# Substitutions in a minibinder against DsrF

The starting design is a helical minibinder of 83 residues that lays its second and third helices against the sulfur relay protein DsrF from Piscirickettsia.

Target sequence: MTSLAIILQSAPYGNHSAQSGLNAALAASAIIEDLGLFFIADGILQLKSHQDTNTLQCKNQLAVYQLLELYDIKNVYLDQHSLQQYGLSTRELDYDYPYLSRTEIYQKIHSYSHILSF

Starting design: MTKEQIAKNYKALAKAVEENADDMDPQDVEAMRTLLDILEEKQTEKSPKAAERFFRGLVGLRNEQVAAGKKSGKPIEPFTLDN

Folding the sequences together gives this model.
């Protein structure tokens, strides 16, 4: 059975990798039921709203989680280690996605038949 | 999107990926190839709405290379879906 893990490890700034990963996830969600998104390393920053304390400079971009909900992407996993590295709390993210250890993330990713990284 | 439009868009996009592979980020080429292969395997199972969502996402991935500029110094033309 076809399954796809998409690893999102790029910050939302600096290059196109974060947007490419999102586009790949949106395309995959249309044809793959067993699709898993893994936000690790700098990728965890993609889940932070552009509406932080300096929102007047970063206006009117859809939050990534709003796009994930719009396209009904449900298997989303957050790297607990990376959250701690960036000092992000569950309260600040307000997401219902599981936080996994690094061991759990590696184990889950390897259960997928296809893996893409961005 | 009709079955004919799906086949047409699949062929056009697959061709565009292979013709421009040297000018694209290798990670994006791999992603497009993988997703197109999966679509081909599942082609008879797709609803018209699912196919439209799929191609819209894949066109977005392709056109990110246009937005990122000219990795090899050659322009990359935007891809548009055939209606």
């Amino acid at each position: 059975m076809t399954s796809l893990a998409i690893i999102l490890q790029s910050a939302p700034y600096g290059n196109h990798s974060a947007q490419s990963g999102l586009n790949a996830a949106l395309a995959a969600s249309a044809i793959i039921e067993d699709l898993g998104l893994f936000f690790i390393a700098d990728g965890i920053l993609q889940l932070k709203s552009h509406q932080d304390t300096n929102t007047l400079q970063c206006k009117n971009q859809l939050a990534v989680y709003q796009l994930l909900e719009l396209y009904d992407i449900k298997n989303v996993y957050l790297d607990q280690h990376s959250l701690q590295q960036y000092g992000l709390s569950t309260r600040e993210l307000d997401y219902d996605y599981p936080y996994l250890s690094r061991t759990e993330i590696y184990q889950k990713i390897h259960s997928y038949s296809h893996i893409l990284s961005f | 999107m009709t079955k004919e439009q799906i086949a047409k868009n699949y062929k056009a996009l697959a061709k565009a990926v292979e013709e421009n592979a040297d000018d694209m980020d290798p990670q994006d080429v791999e992603a497009m190839r993988t997703l197109l292969d999966i679509l081909e395997e599942k082609q008879t199972e797709k609803s018209p709405k699912a196919a439209e969502r799929f191609f819209r996402g894949l066109v977005g991935l392709r056109n990110e290379q246009v937005a990122a500029g000219k990795k090899s110094g050659k322009p990359i033309e935007p891809f548009t879906l055939d209606n």

On helix 2, the binder's Q27 hydrogen bonds to target S17, and its D28 to target H16 and S20. Further along, binder A31, L35 and I38 meet a largely nonpolar surface that includes target L116, F118, A28 and I31. Helix 3 lies alongside, with F54 against target A27 and I31, and E64 and Q65 beside target Q19 and H16. Every effect described here comes from comparing predicted interfaces, so structures and outcomes alike are computed rather than measured.

1. What happens when the binder takes I to A at position 38 together with E to Y at position 64? The modelled interface deteriorates sharply. In the starting design, I38 nestles among target T2, I31, I32 and H114, while E64 rests on target Q19; after the substitutions, the binder cannot be placed reliably. Alanine may be too short to fill the space isoleucine occupies, but the bulky tyrosine could share the blame. The starting design remains the working design.

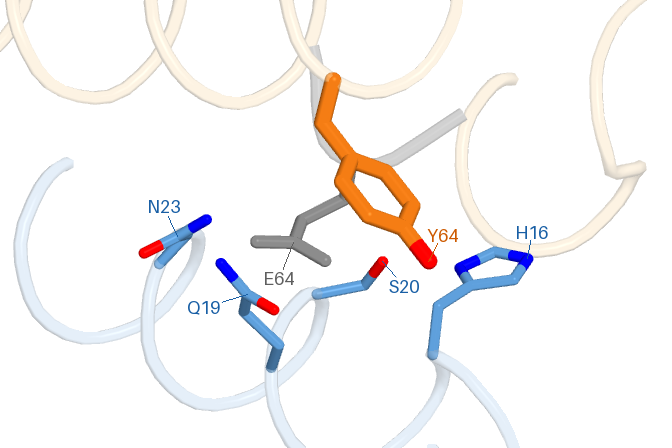
E to Y at binder position 64 beside target H16, Q19, S20 and N23, with the old side chain gray, the new one orange and target residues blue. In every panel, a dashed line is a polar contact in that particular model; the text goes by what most predictions agree on, which may be fewer bonds.

2. How does Q to T at position 65, on helix 3, fare? It is predicted to improve binding. Glutamine makes a hydrogen bond to target H16, whereas the shorter threonine only grazes that residue. The contacts do not explain the gain, though they suggest that this particular hydrogen bond is dispensable. T65 enters the working design.

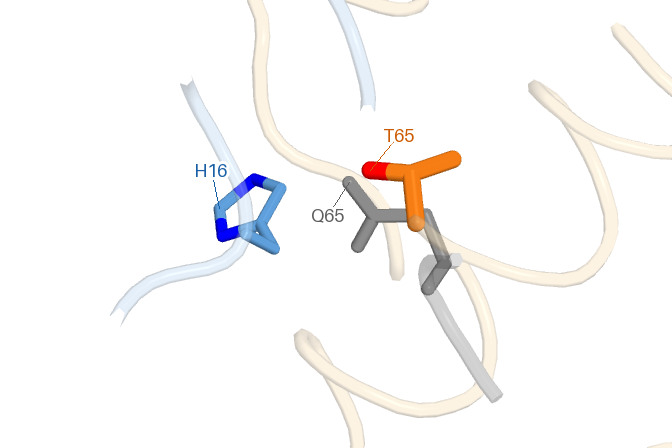
Q to T at binder position 65, shown with target H16.

3. What does L to E at position 35 do? This substitution is predicted to impair binding severely. The leucine, on helix 2, lies against target A24 and A28, and with glutamate there is no dependable arrangement of the complex. Alanine side chains offer a charge nothing to pair with, so burying a carboxylate against them probably costs too much. The working design keeps L35.

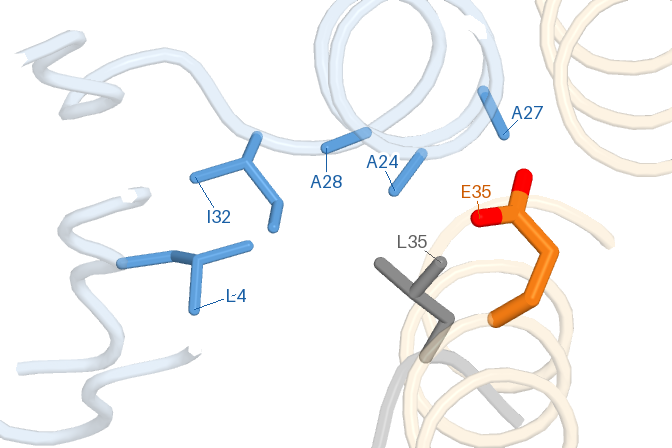
L to E at binder position 35, laid onto the earlier design's pose, with target L4, A24, A27, A28 and I32.

4. And what of L to R at position 35, combined with L to I at position 58? Again the modelled interface deteriorates greatly. Beforehand, L35 sits on target A24 and A28 and L58 just brushes target A27; afterwards, the binder's placement is uncertain. The effect of I58 cannot be separated out, but the results with glutamate and arginine both fit a nonpolar site that rejects charge of either sign. Neither substitution is kept.

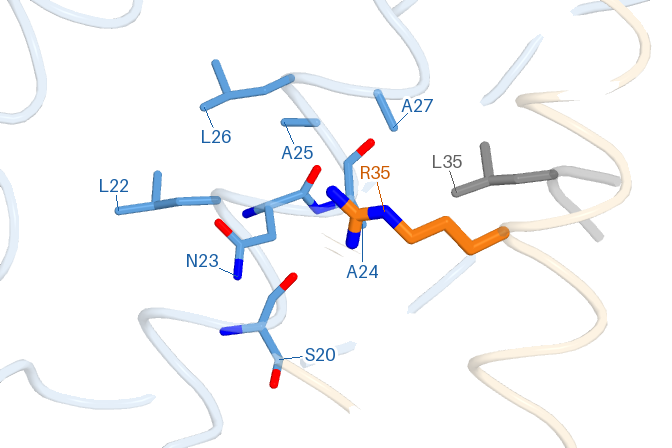
L to R at binder position 35, laid onto the earlier design's pose, with target S20 and L22 through A27.

5. What follows from G to I at position 57, on helix 3? The modelled interface improves. Glycine, having no side chain, hardly reaches target N23 and A27, while isoleucine settles against both and extends to target L26 and Y71. It seems to fill a gap between the proteins, which would outweigh the loss of binder E64's contact with target Q19. I57 joins T65 in the working design.

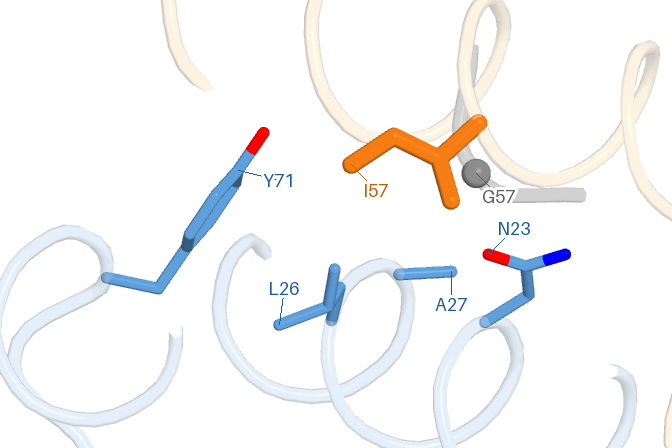
G to I at binder position 57, with target N23, L26, A27 and Y71.

6. Where does S to G at position 47 lead? Predicted binding stays about the same. Neither residue at this helix 3 position holds a steady contact with the target in this comparison. Elsewhere, binder E64 gains a hydrogen bond to target N23 and binder K46 loses one to the backbone of target I31, changes that may offset each other. The working design retains S47.

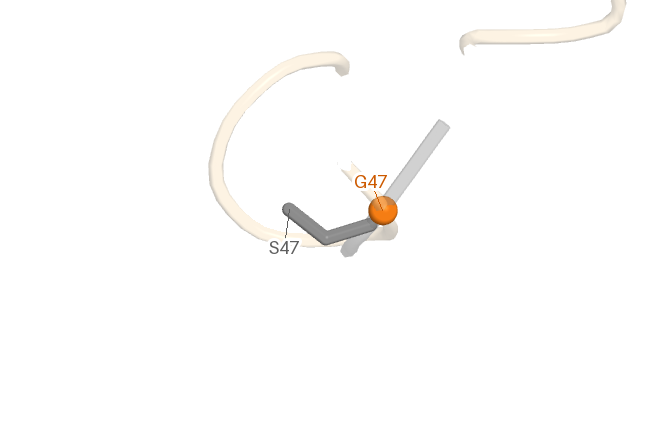
S to G at binder position 47, with no target residue near enough to draw.

7. What comes of pairing P to L at position 48 with E to A at position 52? Together they are predicted to improve binding. Neither position keeps up contact with the target, before or after, but the interface shifts elsewhere. Binder L35 trades target A24 for I31, and binder I38 picks up target L4. Binder K46 comes to rest on target A30 and gives up its hydrogen bond to the backbone of target I31, while binder K42 leaves target T2. Leucine and alanine both suit a helix, so the pair may act through the shape or stability of helix 3, though neither can be credited alone. Both pass into the working design.

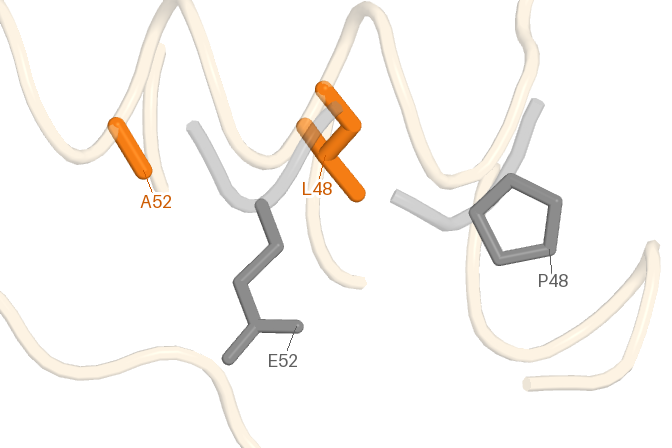
P to L at binder position 48 and E to A at position 52, with the old binder laid onto the new pose and no target residue near enough to draw.

8. In this setting, what is the effect of I to G at position 57? It is predicted to impair binding strongly. Isoleucine leans on target N23, and glycine makes no lasting contact. Although binder K42 and K46 gain contacts around target I31, binder Q27 and D28 lose their hydrogen bonds to target S17 and S20, and binder E30 comes off target L116. A side chain at position 57 therefore appears to help seat the neighboring helix as well as its own. I57 stays.

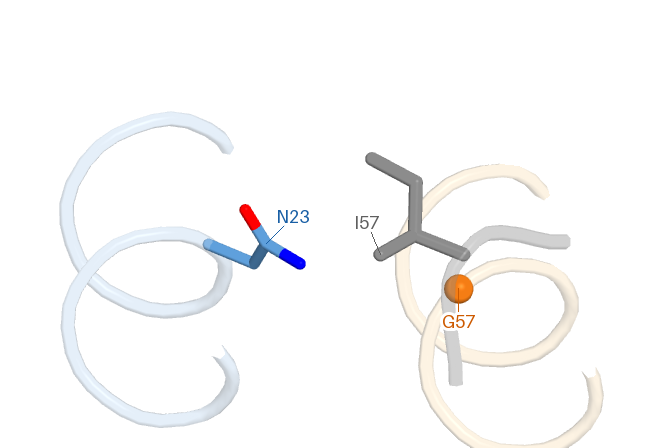
I to G at binder position 57, shown with target N23.

9. How does the design respond to Q to M at position 27? The modelled interface deteriorates markedly. Glutamine both lies against target F118 and hydrogen bonds to target S17; methionine, of similar length, keeps only the F118 contact. Other contacts rearrange too, with binder E30 and T34 parting from target L116 and H114. The polar tip of glutamine probably helps hold helix 2 in register, and Q27 remains in the working design.

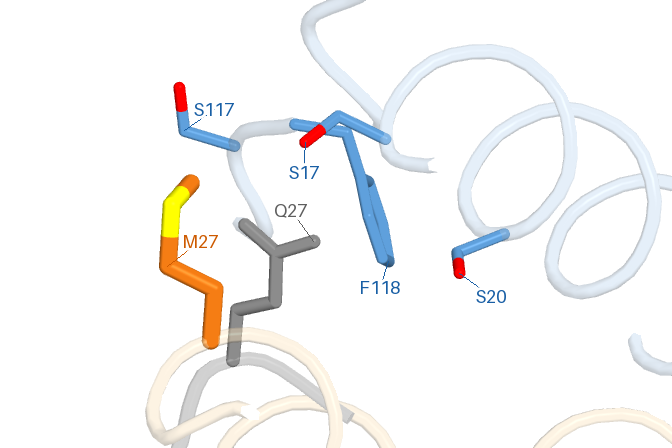
Q to M at binder position 27, with target S17, S20, S117 and F118.

10. One turn along the helix, what about E to N at position 30? The modelled interface is essentially unchanged in quality. Glutamate rests against target L116, which the shorter, neutral asparagine only skims. Neither the charge nor the fuller contact seems to count for much here. The working design keeps E30.

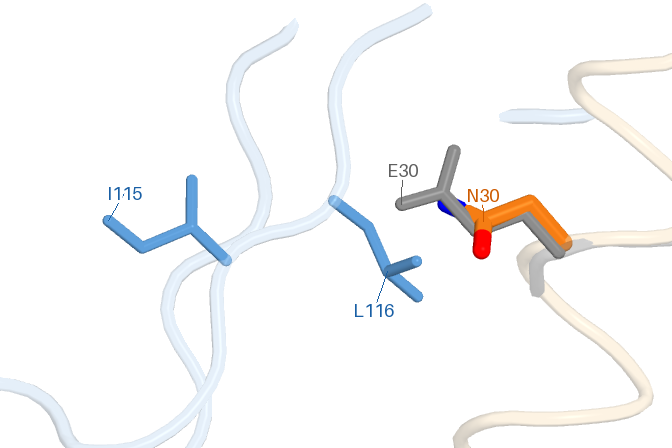
E to N at binder position 30, beside target I115 and L116.

11. What if L to E at position 39 comes with I to F at position 57? Predicted binding hardly moves. L39 has only a glancing contact with target I31, and glutamate has no consistent one, so its charge can probably stay in water. Phenylalanine keeps isoleucine's contact with target N23 and adds target Q19, while binder T34 loses target H114 and binder I38 loses target T2 and L4. Position 57 appears to accept another large nonpolar side chain, although the two substitutions could be masking each other. Neither is carried forward.

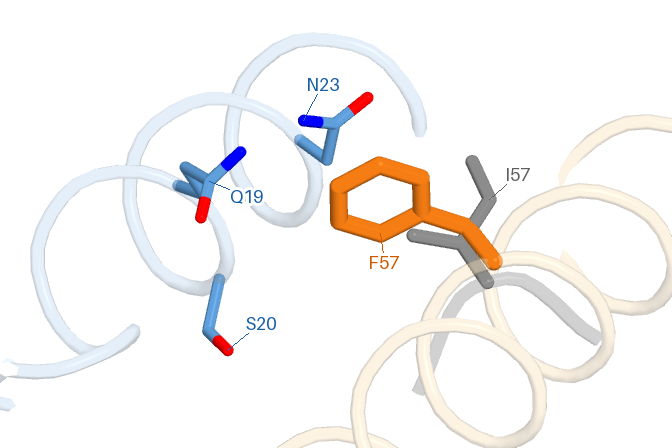
I to F at binder position 57, with target Q19, S20 and N23.

12. What should we expect from I to Y at position 38? This design is predicted to impair binding by a wide margin. Isoleucine fits among target T2, L4, I31, I32 and H114, but tyrosine finds no stable contact, and binder A31 also loses its hold on target L116. The likely reading is that a long aromatic side chain with a hydroxyl tip cannot fit where the compact, branched one does. I38 is retained.

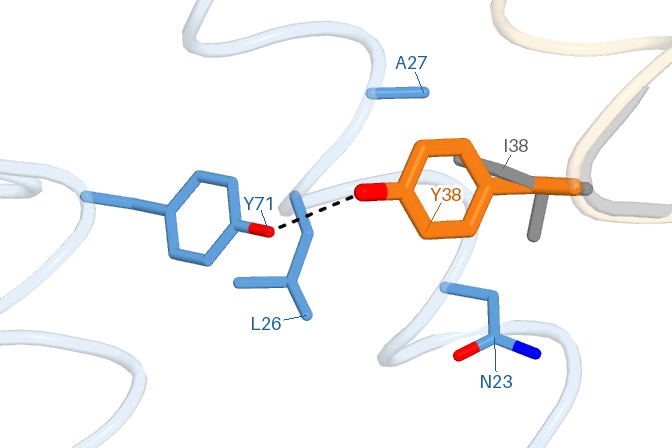
I to Y at binder position 38, with the old binder laid onto the new pose and target N23, L26, A27 and Y71 drawn.

13. How does Q to L at position 27 turn out? The modelled interface deteriorates steeply. Leucine loses both the hydrogen bond to target S17 and the contact with target F118, leaving only a faint touch on target S117. Binder E30, L35 and I38 also lose contacts, while binder K42 and K46 meet target I31. As with methionine, a nonpolar side chain seems unable to anchor this end of the helix. The working design still carries Q27.

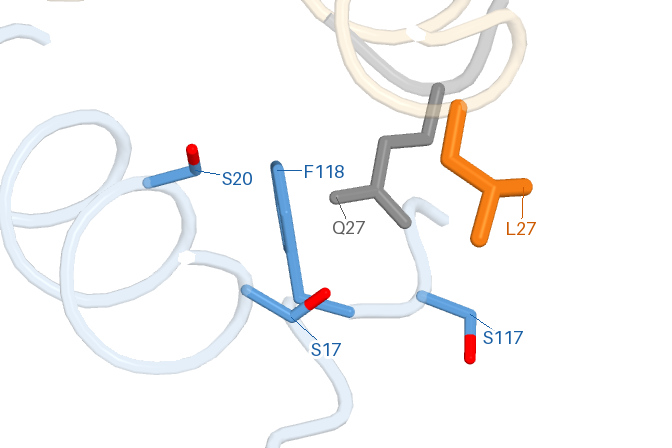
Q to L at binder position 27, with target S17, S20, S117 and F118.

14. What results from E to V at position 41, late in helix 2? Binding is predicted to remain much as it is. In the working design, glutamate scarcely meets target T2, and valine has no regular partner on the target. This position seems to lie at the rim, where exchanging a charged side chain for a nonpolar one matters little. E41 stays.

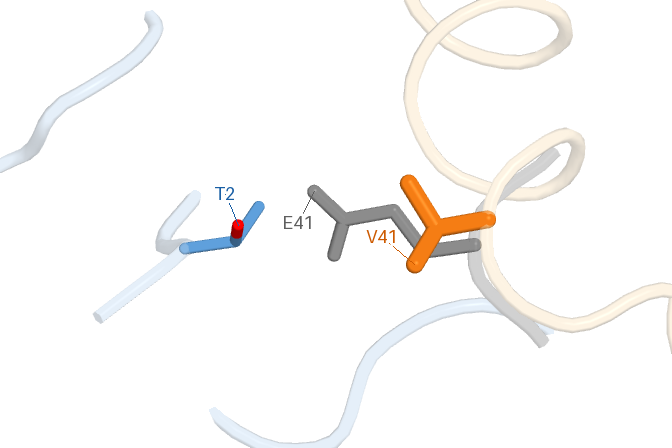
E to V at binder position 41, shown with target T2.

15. What does Q to E at position 27 bring? The modelled interface holds level. Glutamate has nearly the shape of glutamine, and it preserves both the hydrogen bond to target S17 and the contact with target F118. Set beside methionine and leucine, it suggests that the position needs a polar group able to reach the serine, whether neutral or negatively charged. The working design continues with Q27.

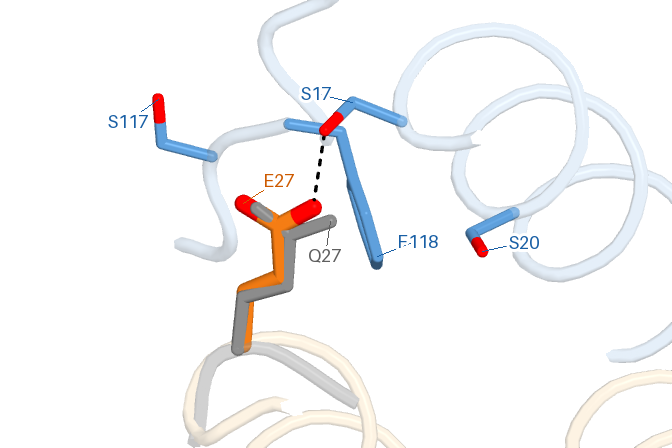
Q to E at binder position 27, with target S17, S20, S117 and F118.

16. And if Q to E at position 27 is joined by F to L at position 54? There is no appreciable change in predicted binding. E27 again reproduces glutamine's contacts, and on helix 3 leucine covers target N23, A24 and A27 just as phenylalanine does. Since E27 alone makes little difference, position 54 appears not to require an aromatic ring. Neither substitution is adopted.

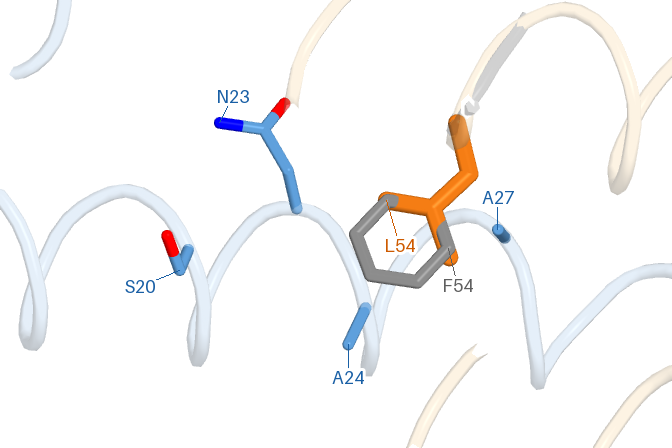
F to L at binder position 54, with target S20, N23, A24 and A27.

17. What happens with K to N at position 42, in the loop between helices 2 and 3? The modelled interface is about as good as before. Neither lysine nor asparagine stays in contact with the target, which is probably why removing the positive charge has so little effect. The working design keeps K42.

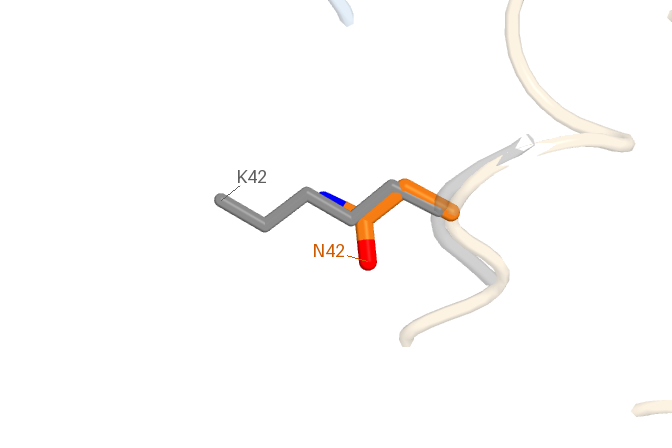
K to N at binder position 42, with no target residue near enough to draw.

The best design overall is design 7, which is predicted to bind far better than the start. It carries P to L at position 48, E to A at position 52, G to I at position 57 and Q to T at position 65, all on helix 3, and its interface is modelled with confidence.

Final design: MTKEQIAKNYKALAKAVEENADDMDPQDVEAMRTLLDILEEKQTEKSLKAAARFFRILVGLRNETVAAGKKSGKPIEPFTLDN

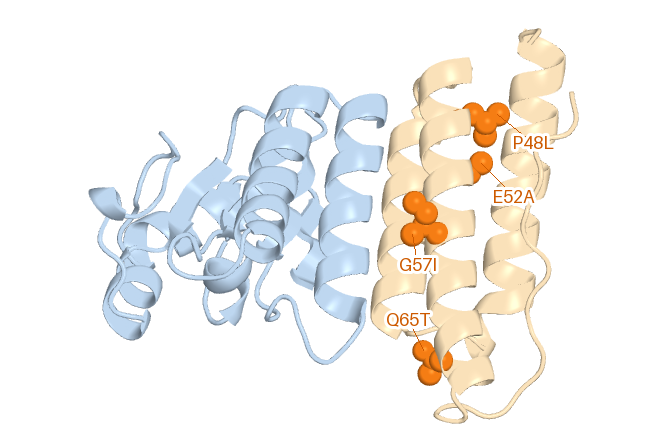
The whole final complex, with the target pale blue, the binder pale orange and the side chains that differ from the start as orange spheres.

What, then, does this target want from a binder? On helix 2, the predictions favor a polar anchor followed by well-fitted nonpolar side chains. That means glutamine or glutamate at position 27 to hydrogen bond with target S17 while lying against target F118, leucine at 35 against target A28 and I31, and isoleucine at 38 among target T2, L4, I31, I32 and H114.

On helix 3, they favor a substantial nonpolar side chain at position 57 against target N23, with isoleucine the best supported, and either phenylalanine or leucine at 54. They also prefer threonine to glutamine at 65, and favor leucine at 48 together with alanine at 52, although that pair lies outside the contact surface. Binder positions 30, 41, 42 and 47 tolerate the substitutions tried, as does 39 in its paired design.

The predictions argue against a charge at binder position 35, a nonpolar side chain at 27, glycine at 57, and tyrosine at 38, where alanine is also suspect.